# A nanobody against pantetheine-phosphate adenylyltransferase

The surface covered by this nanobody, on pantetheine-phosphate adenylyltransferase from Actinomycetaceae, combined glycine-rich loops and strands with neighbouring helices. All structures were computer models, and every effect on binding was estimated from them rather than measured.

Target sequence: MVTALFPGSFDPVTNGHLDLITRAAQIFDHVVVAVGFNMAKPGWMSVAQRVELLRRTVEDQLELDNVSVGQFEGLTTDYAEHVGATVIIKGSRSSADWEWEYTQAAVNRKLSGIDTLILPADSQWATLSSSIVRELARYGAPLEGLVPPLVAAAIDGRHSELSQQSNASTLDLEEAKDREDGAGKQRPVS

Starting nanobody: QVQLQESGGGLVQPGGSLRLSCAASGSISDFDFMGWYRQAPGKQREQVATILSSGKTVYADSVKGRFTISRDNAKNTVYLQMNSLKPEDTAVYYCNAKDYDDAFDSTNSWGQGTQVTVSS

Co-folded model of the target and the binder:
Amino acid sequence: MVTALFPGSFDPVTNGHLDLITRAAQIFDHVVVAVGFNMAKPGWMSVAQRVELLRRTVEDQLELDNVSVGQFEGLTTDYAEHVGATVIIKGSRSSADWEWEYTQAAVNRKLSGIDTLILPADSQWATLSSSIVRELARYGAPLEGLVPPLVAAAIDGRHSELSQQSNASTLDLEEAKDREDGAGKQRPVS
Amino acid sequence: QVQLQESGGGLVQPGGSLRLSCAASGSISDFDFMGWYRQAPGKQREQVATILSSGKTVYADSVKGRFTISRDNAKNTVYLQMNSLKPEDTAVYYCNAKDYDDAFDSTNSWGQGTQVTVSS
């Protein structure tokens, strides 16, 4: 039985990550997808939310029964040993990603005996990143085809909450504008 | 993208000391991990010392007790104090900064390296 560890921030998880998770689940007996975090540097989404979205996506969307979701702080190799993983999975979209991942794989093997399998991303995901998703979400841009539907819904709900706060302020501005020229808007609330 | 610049390498006698510095062009508090790696000719690059954003440190067994990693967030600089140097420590030393991500969400930054030579 071979257990693989797929670590990342997953802030949020993207369809590029799902492609790699699905491919890994076809190769290994078990895959642990693990949210790595730093308590001193909070992410965009909470660790709990990232873990929950991953679990639901794996179970409901991908219907994978050999994938579990975890979380960790500290070294990836320490967590790999903790969960009984004998291999680490990483993705690569570019030659720059490859150079980094190759170096880390060699170091991790020397320190822990744990090998890394580096999977090339499909070309359709070569420009996709969580950073791009966060930027698009900040401006309310469409996310269809970039992230799992559950993730898109969570981001839309987050955006709607911010918009409702802004709409309360915009409504105040709309009322002021109405008095001046027959229309007003509430002031945006951050 | 953060640029990293190492300094402080050189030639030293066995038993000597050197202090390596890694100056970042941006805030080092933005990274989950910072550290030092080394590569001797014909060998694979190996981890030497890592400092997490929490302040936790991890050392390779070969340098534990002799090397100390530290950081100064105000100066955006990470240091490696190397004491009791041995010929086996001869290598190019690289500074590195990274977060937890994979290819889909991270920038991994490497310096260009600084040569440390320990010779009798």
């Amino acid at each position: 039985m071979v257990t693989a560890l797929f670590p990342g921030s997953f802030d949020p998880v993207t369809n590029g990550h799902l492609d790699l998770i699905t491919r890994a689940a076809q190769i290994f007996d078990h895959v642990v997808v693990a949210v790595g975090f730093n308590m001193a540097k909070p992410g965009w989404m909470s660790v709990a939310q990232r873990v929950e979205l991953l679990r639901r996506t794996v179970e409901d969307q991908l219907e994978l029964d050999n994938v579990s979701v975890g979380q960790f702080e500290g070294l990836t190799t320490d967590y790999a040993e903790h969960v009984g993983a004998t291999v680490i999975i990483k993705g690569s979209r570019s030659s720059a990603d490859w150079e980094w991942e190759y170096t880390q794989a060699a170091v991790n093997r020397k320190l822990s005996g744990i090998d890394t399998l580096i999977l090339p991303a499909d070309s359709q995901w070569a420009t996709l990143s969580s950073s791009i998703v966060r930027e698009l979400a900040r401006y309310g841009a469409p996310l269809e085809g970039l992230v799992p539907p559950l993730v898109a819904a969570a981001i839309d709900g987050r955006h709607s909450e911010l918009s409702q706060q802004s709409n309360a302020s915009t409504l105040d501005l709309e009322e002021a504008k109405d008095r001046e020229d027959g229309a007003g808007k509430q002031r945006p609330v951050s | 993208q953060v640029q990293l610049q190492e300094s402080g390498g050189g030639l030293v006698q066995p038993g000597g000391s050197l202090r390596l510095s890694c100056a970042a062009s941006g805030s080092i508090s933005d990274f989950d991990f910072m550290g030092w790696y080394r590569q001797a000719p014909g060998k694979q690059r190996e981890q030497v010392a890592t400092i997490l954003s929490s302040g936790k440190t991890v050392y390779a067994d070969s340098v534990k007790g002799r090397f100390t990693i530290s950081r100064d967030n105000a100066k955006n600089t990470v240091y490696l104090q190397m004491n009791s140097l041995k010929p086996e420590d001869t290598a190019v030393y690289y500074c590195n900064a990274k977060d937890y991500d994979d290819a889909f969400d991270s920038t991994n930054s490497w310096g260009q390296g600084t040569q440390v030579t320990v010779s009798s």

Numbering runs sequentially along each chain, not by an antibody scheme. Target residues are labelled as such, and all others belong to the binder.

At the start, the third binding loop, CDR3, supplied most of the interface. Y100 lay against target F37 and F72, and F104 against target H17, L20 and W125. Each candidate was compared with the reference, the best design up to that point.

## CDR3 and the target's loops

The interface after D32G+Y100S+D105N was predicted to be less stable. No reliable pose emerged, so only the old contacts offered clues. Serine removed the ring beside target F37 and F72, while asparagine removed the charge that had paired D105 with target R134. Either could have mattered, as could the flexibility of glycine.

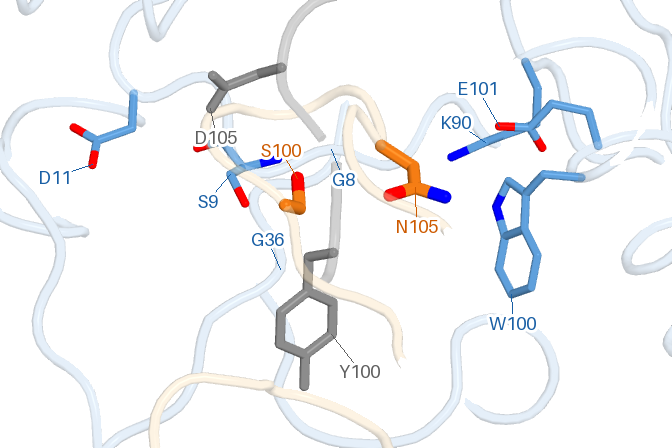
Y100S and D105N, overlaid on the earlier pose near target G8, S9, G36 and K90, with old side chains gray, new ones orange and target residues blue. These views use one predicted model apiece and draw its polar contacts as dashes; the discussion ignores those that don't recur across predictions.

As modelled, F104W+N108S was a large gain for binding. W104 kept target G16, H17 and R93 as neighbours, gave up others including target L20 and W125, and added packing on target G91 and a backbone hydrogen bond to target R93. S108 still touched target W100. The pose shifted, bringing D32 into a salt bridge with target K41. The broad indole may have suited the glycine-lined surface, although neither change was isolated. This candidate became the reference.

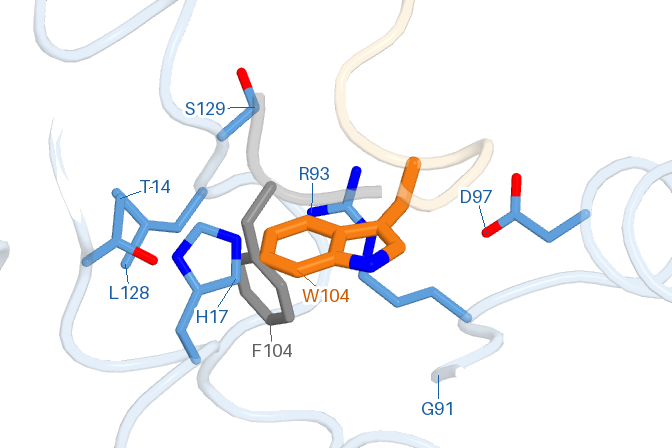
F104W near target H17, G91 and R93, with the old binder overlaid on the new pose.

## CDR1 and the flanks of CDR3

The predicted effect of F31N was strongly unfavorable. F31 had only grazed target N38 and K41, and the candidate could not be placed reliably. Such light contact did not explain the loss; perhaps the ring supported the loop's shape.

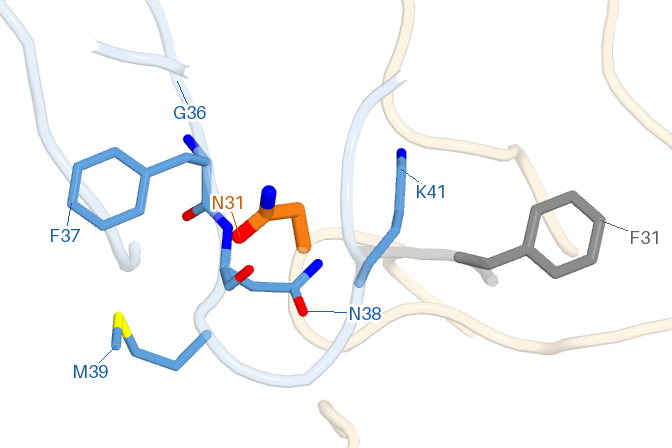
F31N, overlaid on the earlier pose near target F37, N38 and K41.

Once F33L+T107S was made, the modelled interaction was severely undermined, leaving no trustworthy pose. F33 had brushed target G74 and L75, and T107 had no lasting partner, so again the contacts offered little explanation.

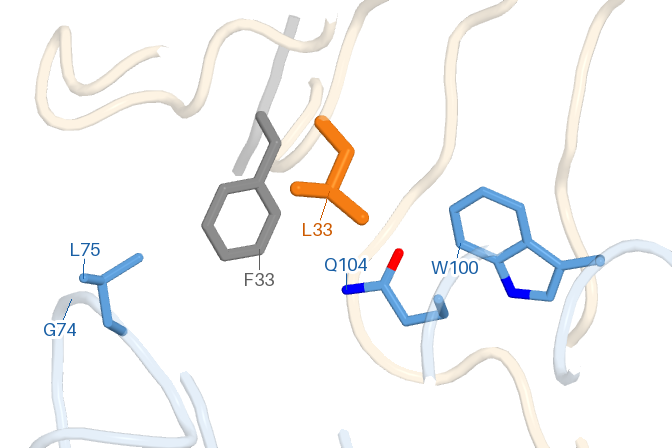
F33L beside target G74, L75, W100 and Q104.

Versus the reference, S108P was predicted to be the weaker binder. Proline rested on target W100 as serine had, but the nanobody moved. R45 gained a salt bridge with target E99, while D32 and S53 lost hydrogen bonds to target N38. Proline restricts the backbone, which may have suited this version of the loop poorly.

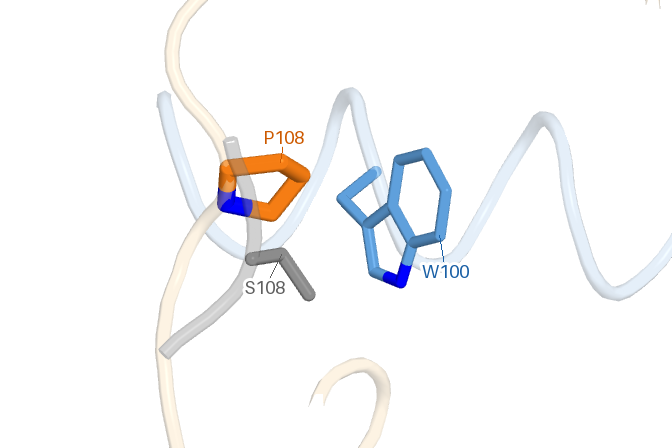
S108P beside target W100.

With F33L+K98V+W104F applied, predicted binding fell sharply, and no dependable pose was found. Valine lacked the reach of K98, which had lain along target W100 and Q104, and phenylalanine reduced the ring beside target G91 and R93. Their effects could not be separated from that of F33L.

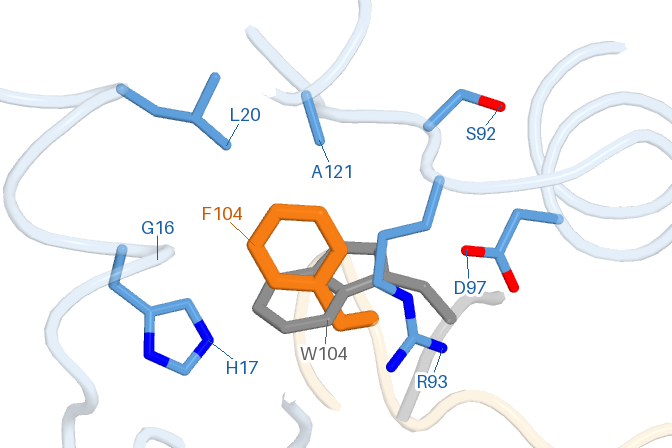
W104F among target G16, H17, L20 and R93.

## The CDR3 tip and its supporting positions

The modelled interface after Y100W+D102T+D105T was far less stable, and its geometry was uncertain. Tryptophan may have crowded the site where Y100 hydrogen-bonded to the backbone of target G74. Threonine also could not reproduce the salt bridge between D102 and target K90.

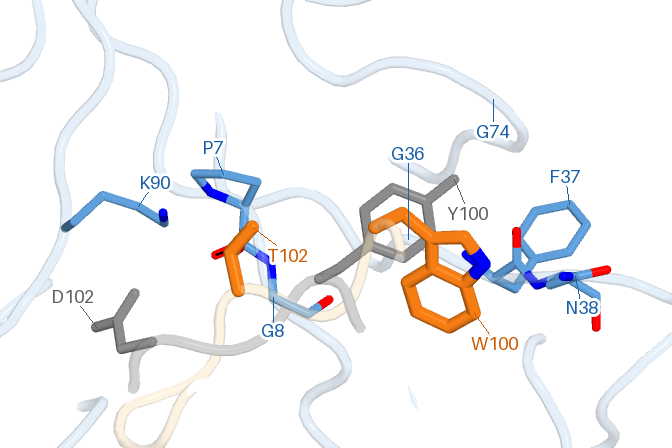
Y100W and D102T near target G8, F37, G74 and K90.

By the computed estimate, M34V was a loss for binding. Neither side chain held a steady contact with the target, yet the pose shifted. F33 reached target Q104 and V107, while D32 lost its salt bridge with target K41. A shorter, branched residue may have altered the support beneath CDR1.

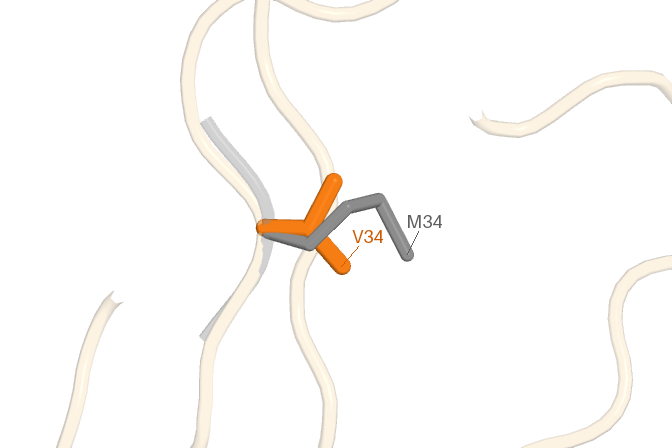
M34V, with the old binder overlaid on the new pose and no target residue close enough to draw.

The expected effect of K98M+D101S on binding was unfavorable. M98 retained target W100 but lost target Q104. S101 kept a hydrogen bond to target S9, without aspartate's packing or its bond to that residue's backbone. New contacts elsewhere apparently did not compensate.

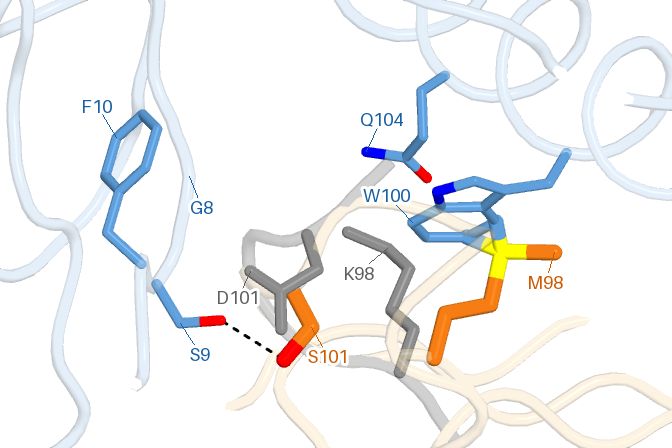
D101S and K98M near target S9, W100 and Q104.

Once S29T+K56I+A103K was introduced, the predicted interaction was greatly weakened, with no reliable placement. Isoleucine removed the charge that had paired K56 with target D78. Lysine may also have been too long for the site where A103 met target D97 and W100. S29 had made only glancing contact.

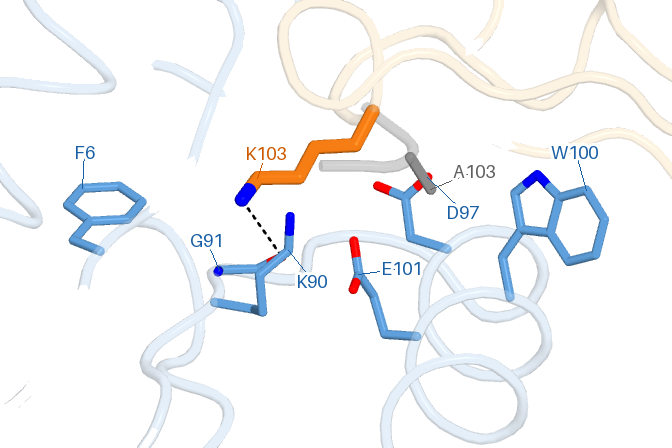
A103K among target K90, D97, W100 and E101.

Against the reference, F33R+K98M+A103W was computed to be a much weaker binder. In a shifted pose, R33 hydrogen-bonded to target Q104 and N108, and M98 retained lysine's packing partners. W103 lay against target F6, H17 and L20, away from alanine's former site. However, D30 and D32 lost their bonds to target K41, suggesting that the new contacts came at the expense of the overall fit.

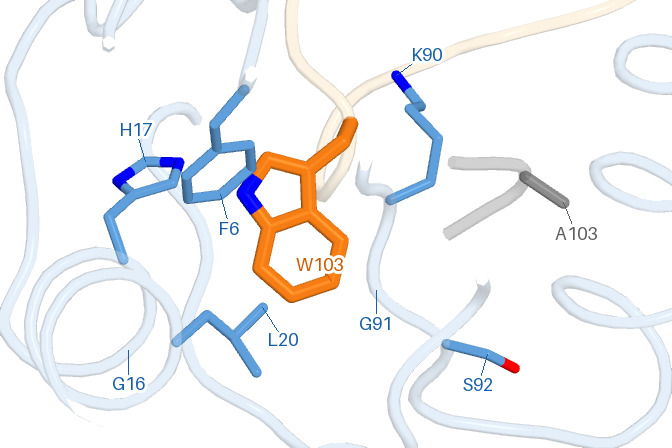
A103W near target F6, H17, L20 and K90, with the old binder overlaid on the new pose.

Applying V58M+A103N+S108F sent predicted binding steeply down and left the pose unresolved. V58 had touched target L75, while A103 and S108 both met target W100. Every replacement was larger, making crowding a plausible cause.

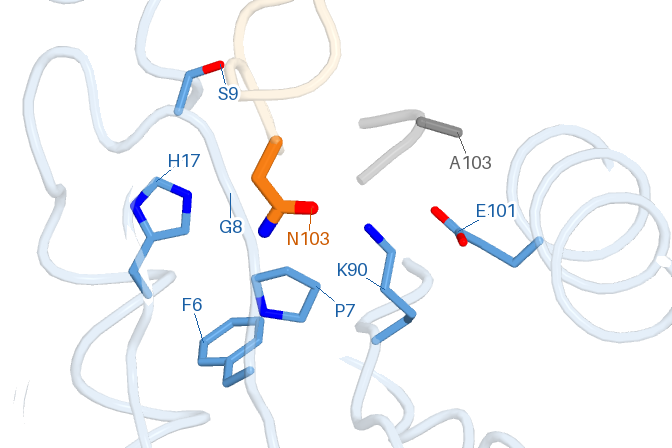
A103N, overlaid on the earlier pose near target F6, H17, K90 and E101.

## Contacts with the target's helices

The interface after D32E was predicted to be far more stable. Aspartate had bonded to target N38 and K41. Glutamate instead lay against target L75 and hydrogen-bonded to both the backbone and side chain of target T76, while F33 settled onto target Q104 and V107. Because the charge was unchanged, the extra methylene probably supplied the reach to a better polar site. This candidate became the reference.

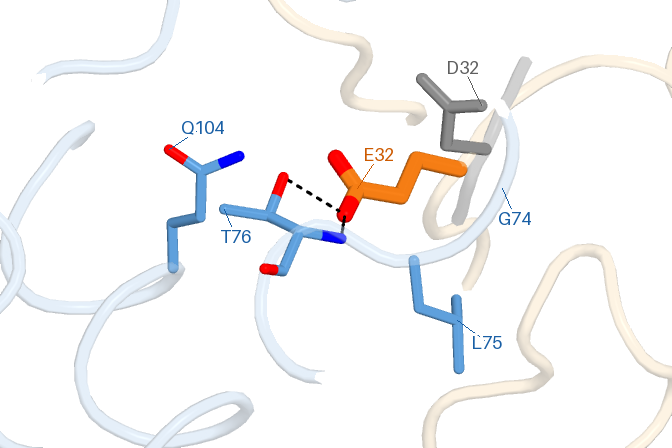
D32E near target L75, T76 and Q104, with the old binder overlaid on the new pose.

In the models, K98R+T107D+S108P was a gain for binding. R98 preserved hydrogen bonds to target T103 and the backbone of target W100. D107 formed a salt bridge with target R93, where threonine had no steady partner, and P108 extended its position's packing from target W100 to target A96 and D97. Proline alone had been unfavorable earlier, so either its context mattered or the other changes outweighed it. All three changes entered the reference.

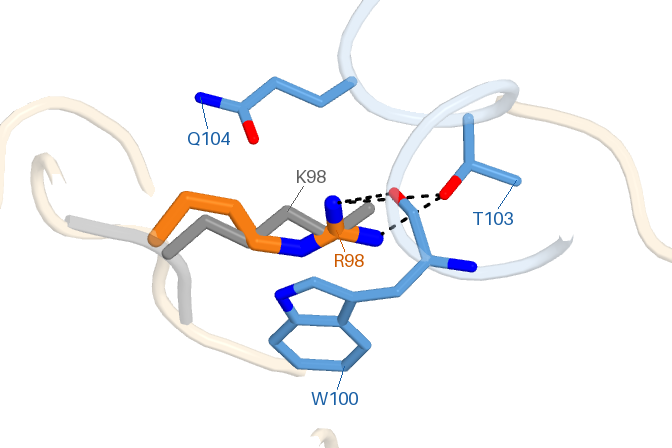
K98R beside target W100, T103 and Q104.

The predicted effect of T50M was essentially neutral. Both side chains touched target V107, and the longer methionine found no additional partner. The reference kept threonine.

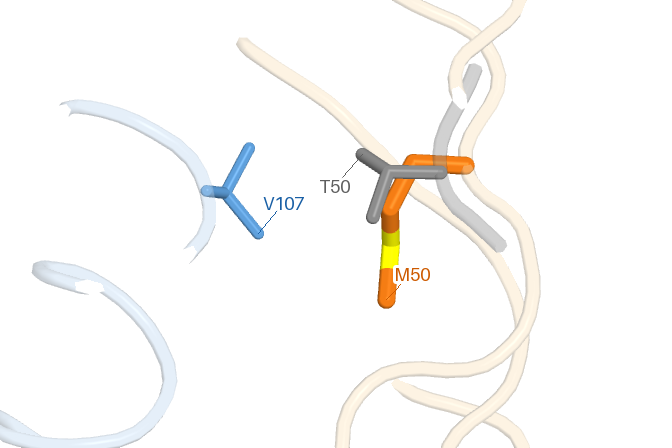
T50M beside target V107.

## Polar and aromatic contacts in CDR1 and CDR3

Once D30E+D105T was made, the modelled interaction remained about as strong as before. E30 kept the backbone hydrogen bond to target N38 but left target K41. T105 lost bonds to target S9, F10 and H17 while retaining a backbone bond with target S131. A new backbone bond between Y100 and target S9 may have compensated. Neither change was carried forward.

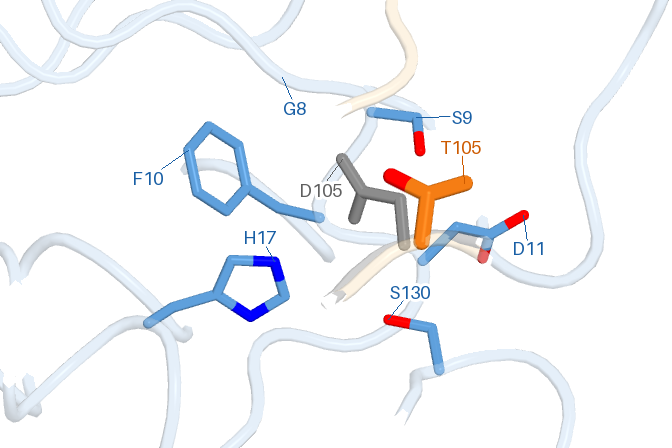
D105T near target S9, F10, H17 and S130.

Versus the reference, F33L+Y100M+S106N was predicted to bind far more weakly. L33 lost target V107 and scarcely reached target Q104. M100 retained only target F37, losing target G36 and F72 and the hydrogen bond to target G74. N106 lost serine's backbone bond to target R93. The aliphatic replacements probably filled the aromatic sites poorly, although no change was isolated.

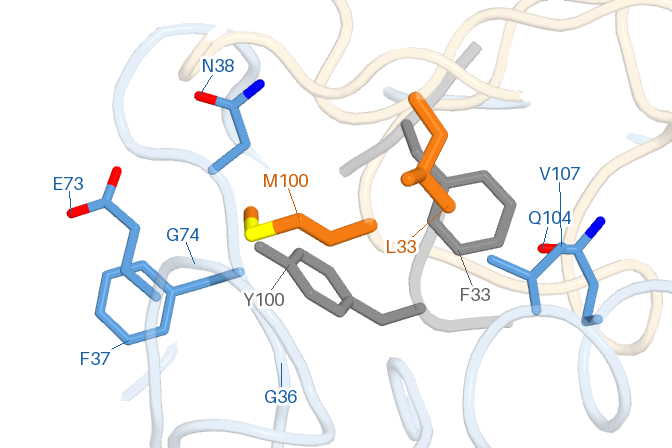
Y100M and F33L near target G36, F37, G74, Q104 and V107.

## The whole interface

The best design carried D32E+K98R+F104W+T107D+N108P relative to the start. It was predicted to bind far better, with a confidently modelled interface.

Final nanobody: QVQLQESGGGLVQPGGSLRLSCAASGSISDFEFMGWYRQAPGKQREQVATILSSGKTVYADSVKGRFTISRDNAKNTVYLQMNSLKPEDTAVYYCNARDYDDAWDSDPSWGQGTQVTVSS

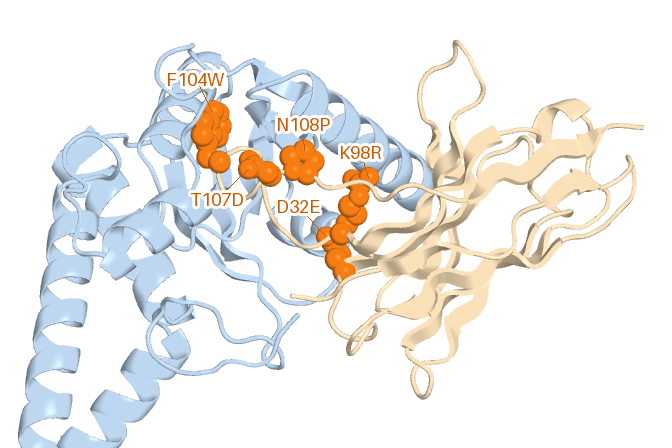
The final complex, with the target pale blue, the binder pale orange and side chains that differ from the start as orange spheres.

The predictions favored an aromatic CDR3, with Y100 against target F37 and F72 and W104 among target G16, H17, G91 and R93. Acidic side chains supplied polar contacts: D101 to target S9, D107 to target R93, and E32 to target T76, the only gain traced to a single change. F33, R98 and P108 covered the helix around target W100 and Q104. Positions 30, 50 and 105 tolerated at least one alternative.

The predictions also favored keeping F31 and M34, despite their scant contact with the target. Candidates that replaced F33 or Y100, enlarged A103, or removed the charge at position 98 consistently fared worse, though always with other changes present. The models therefore favored keeping the aromatic rings, a small residue at 103 and a long basic one at 98, with enough reach at 32 to meet target T76.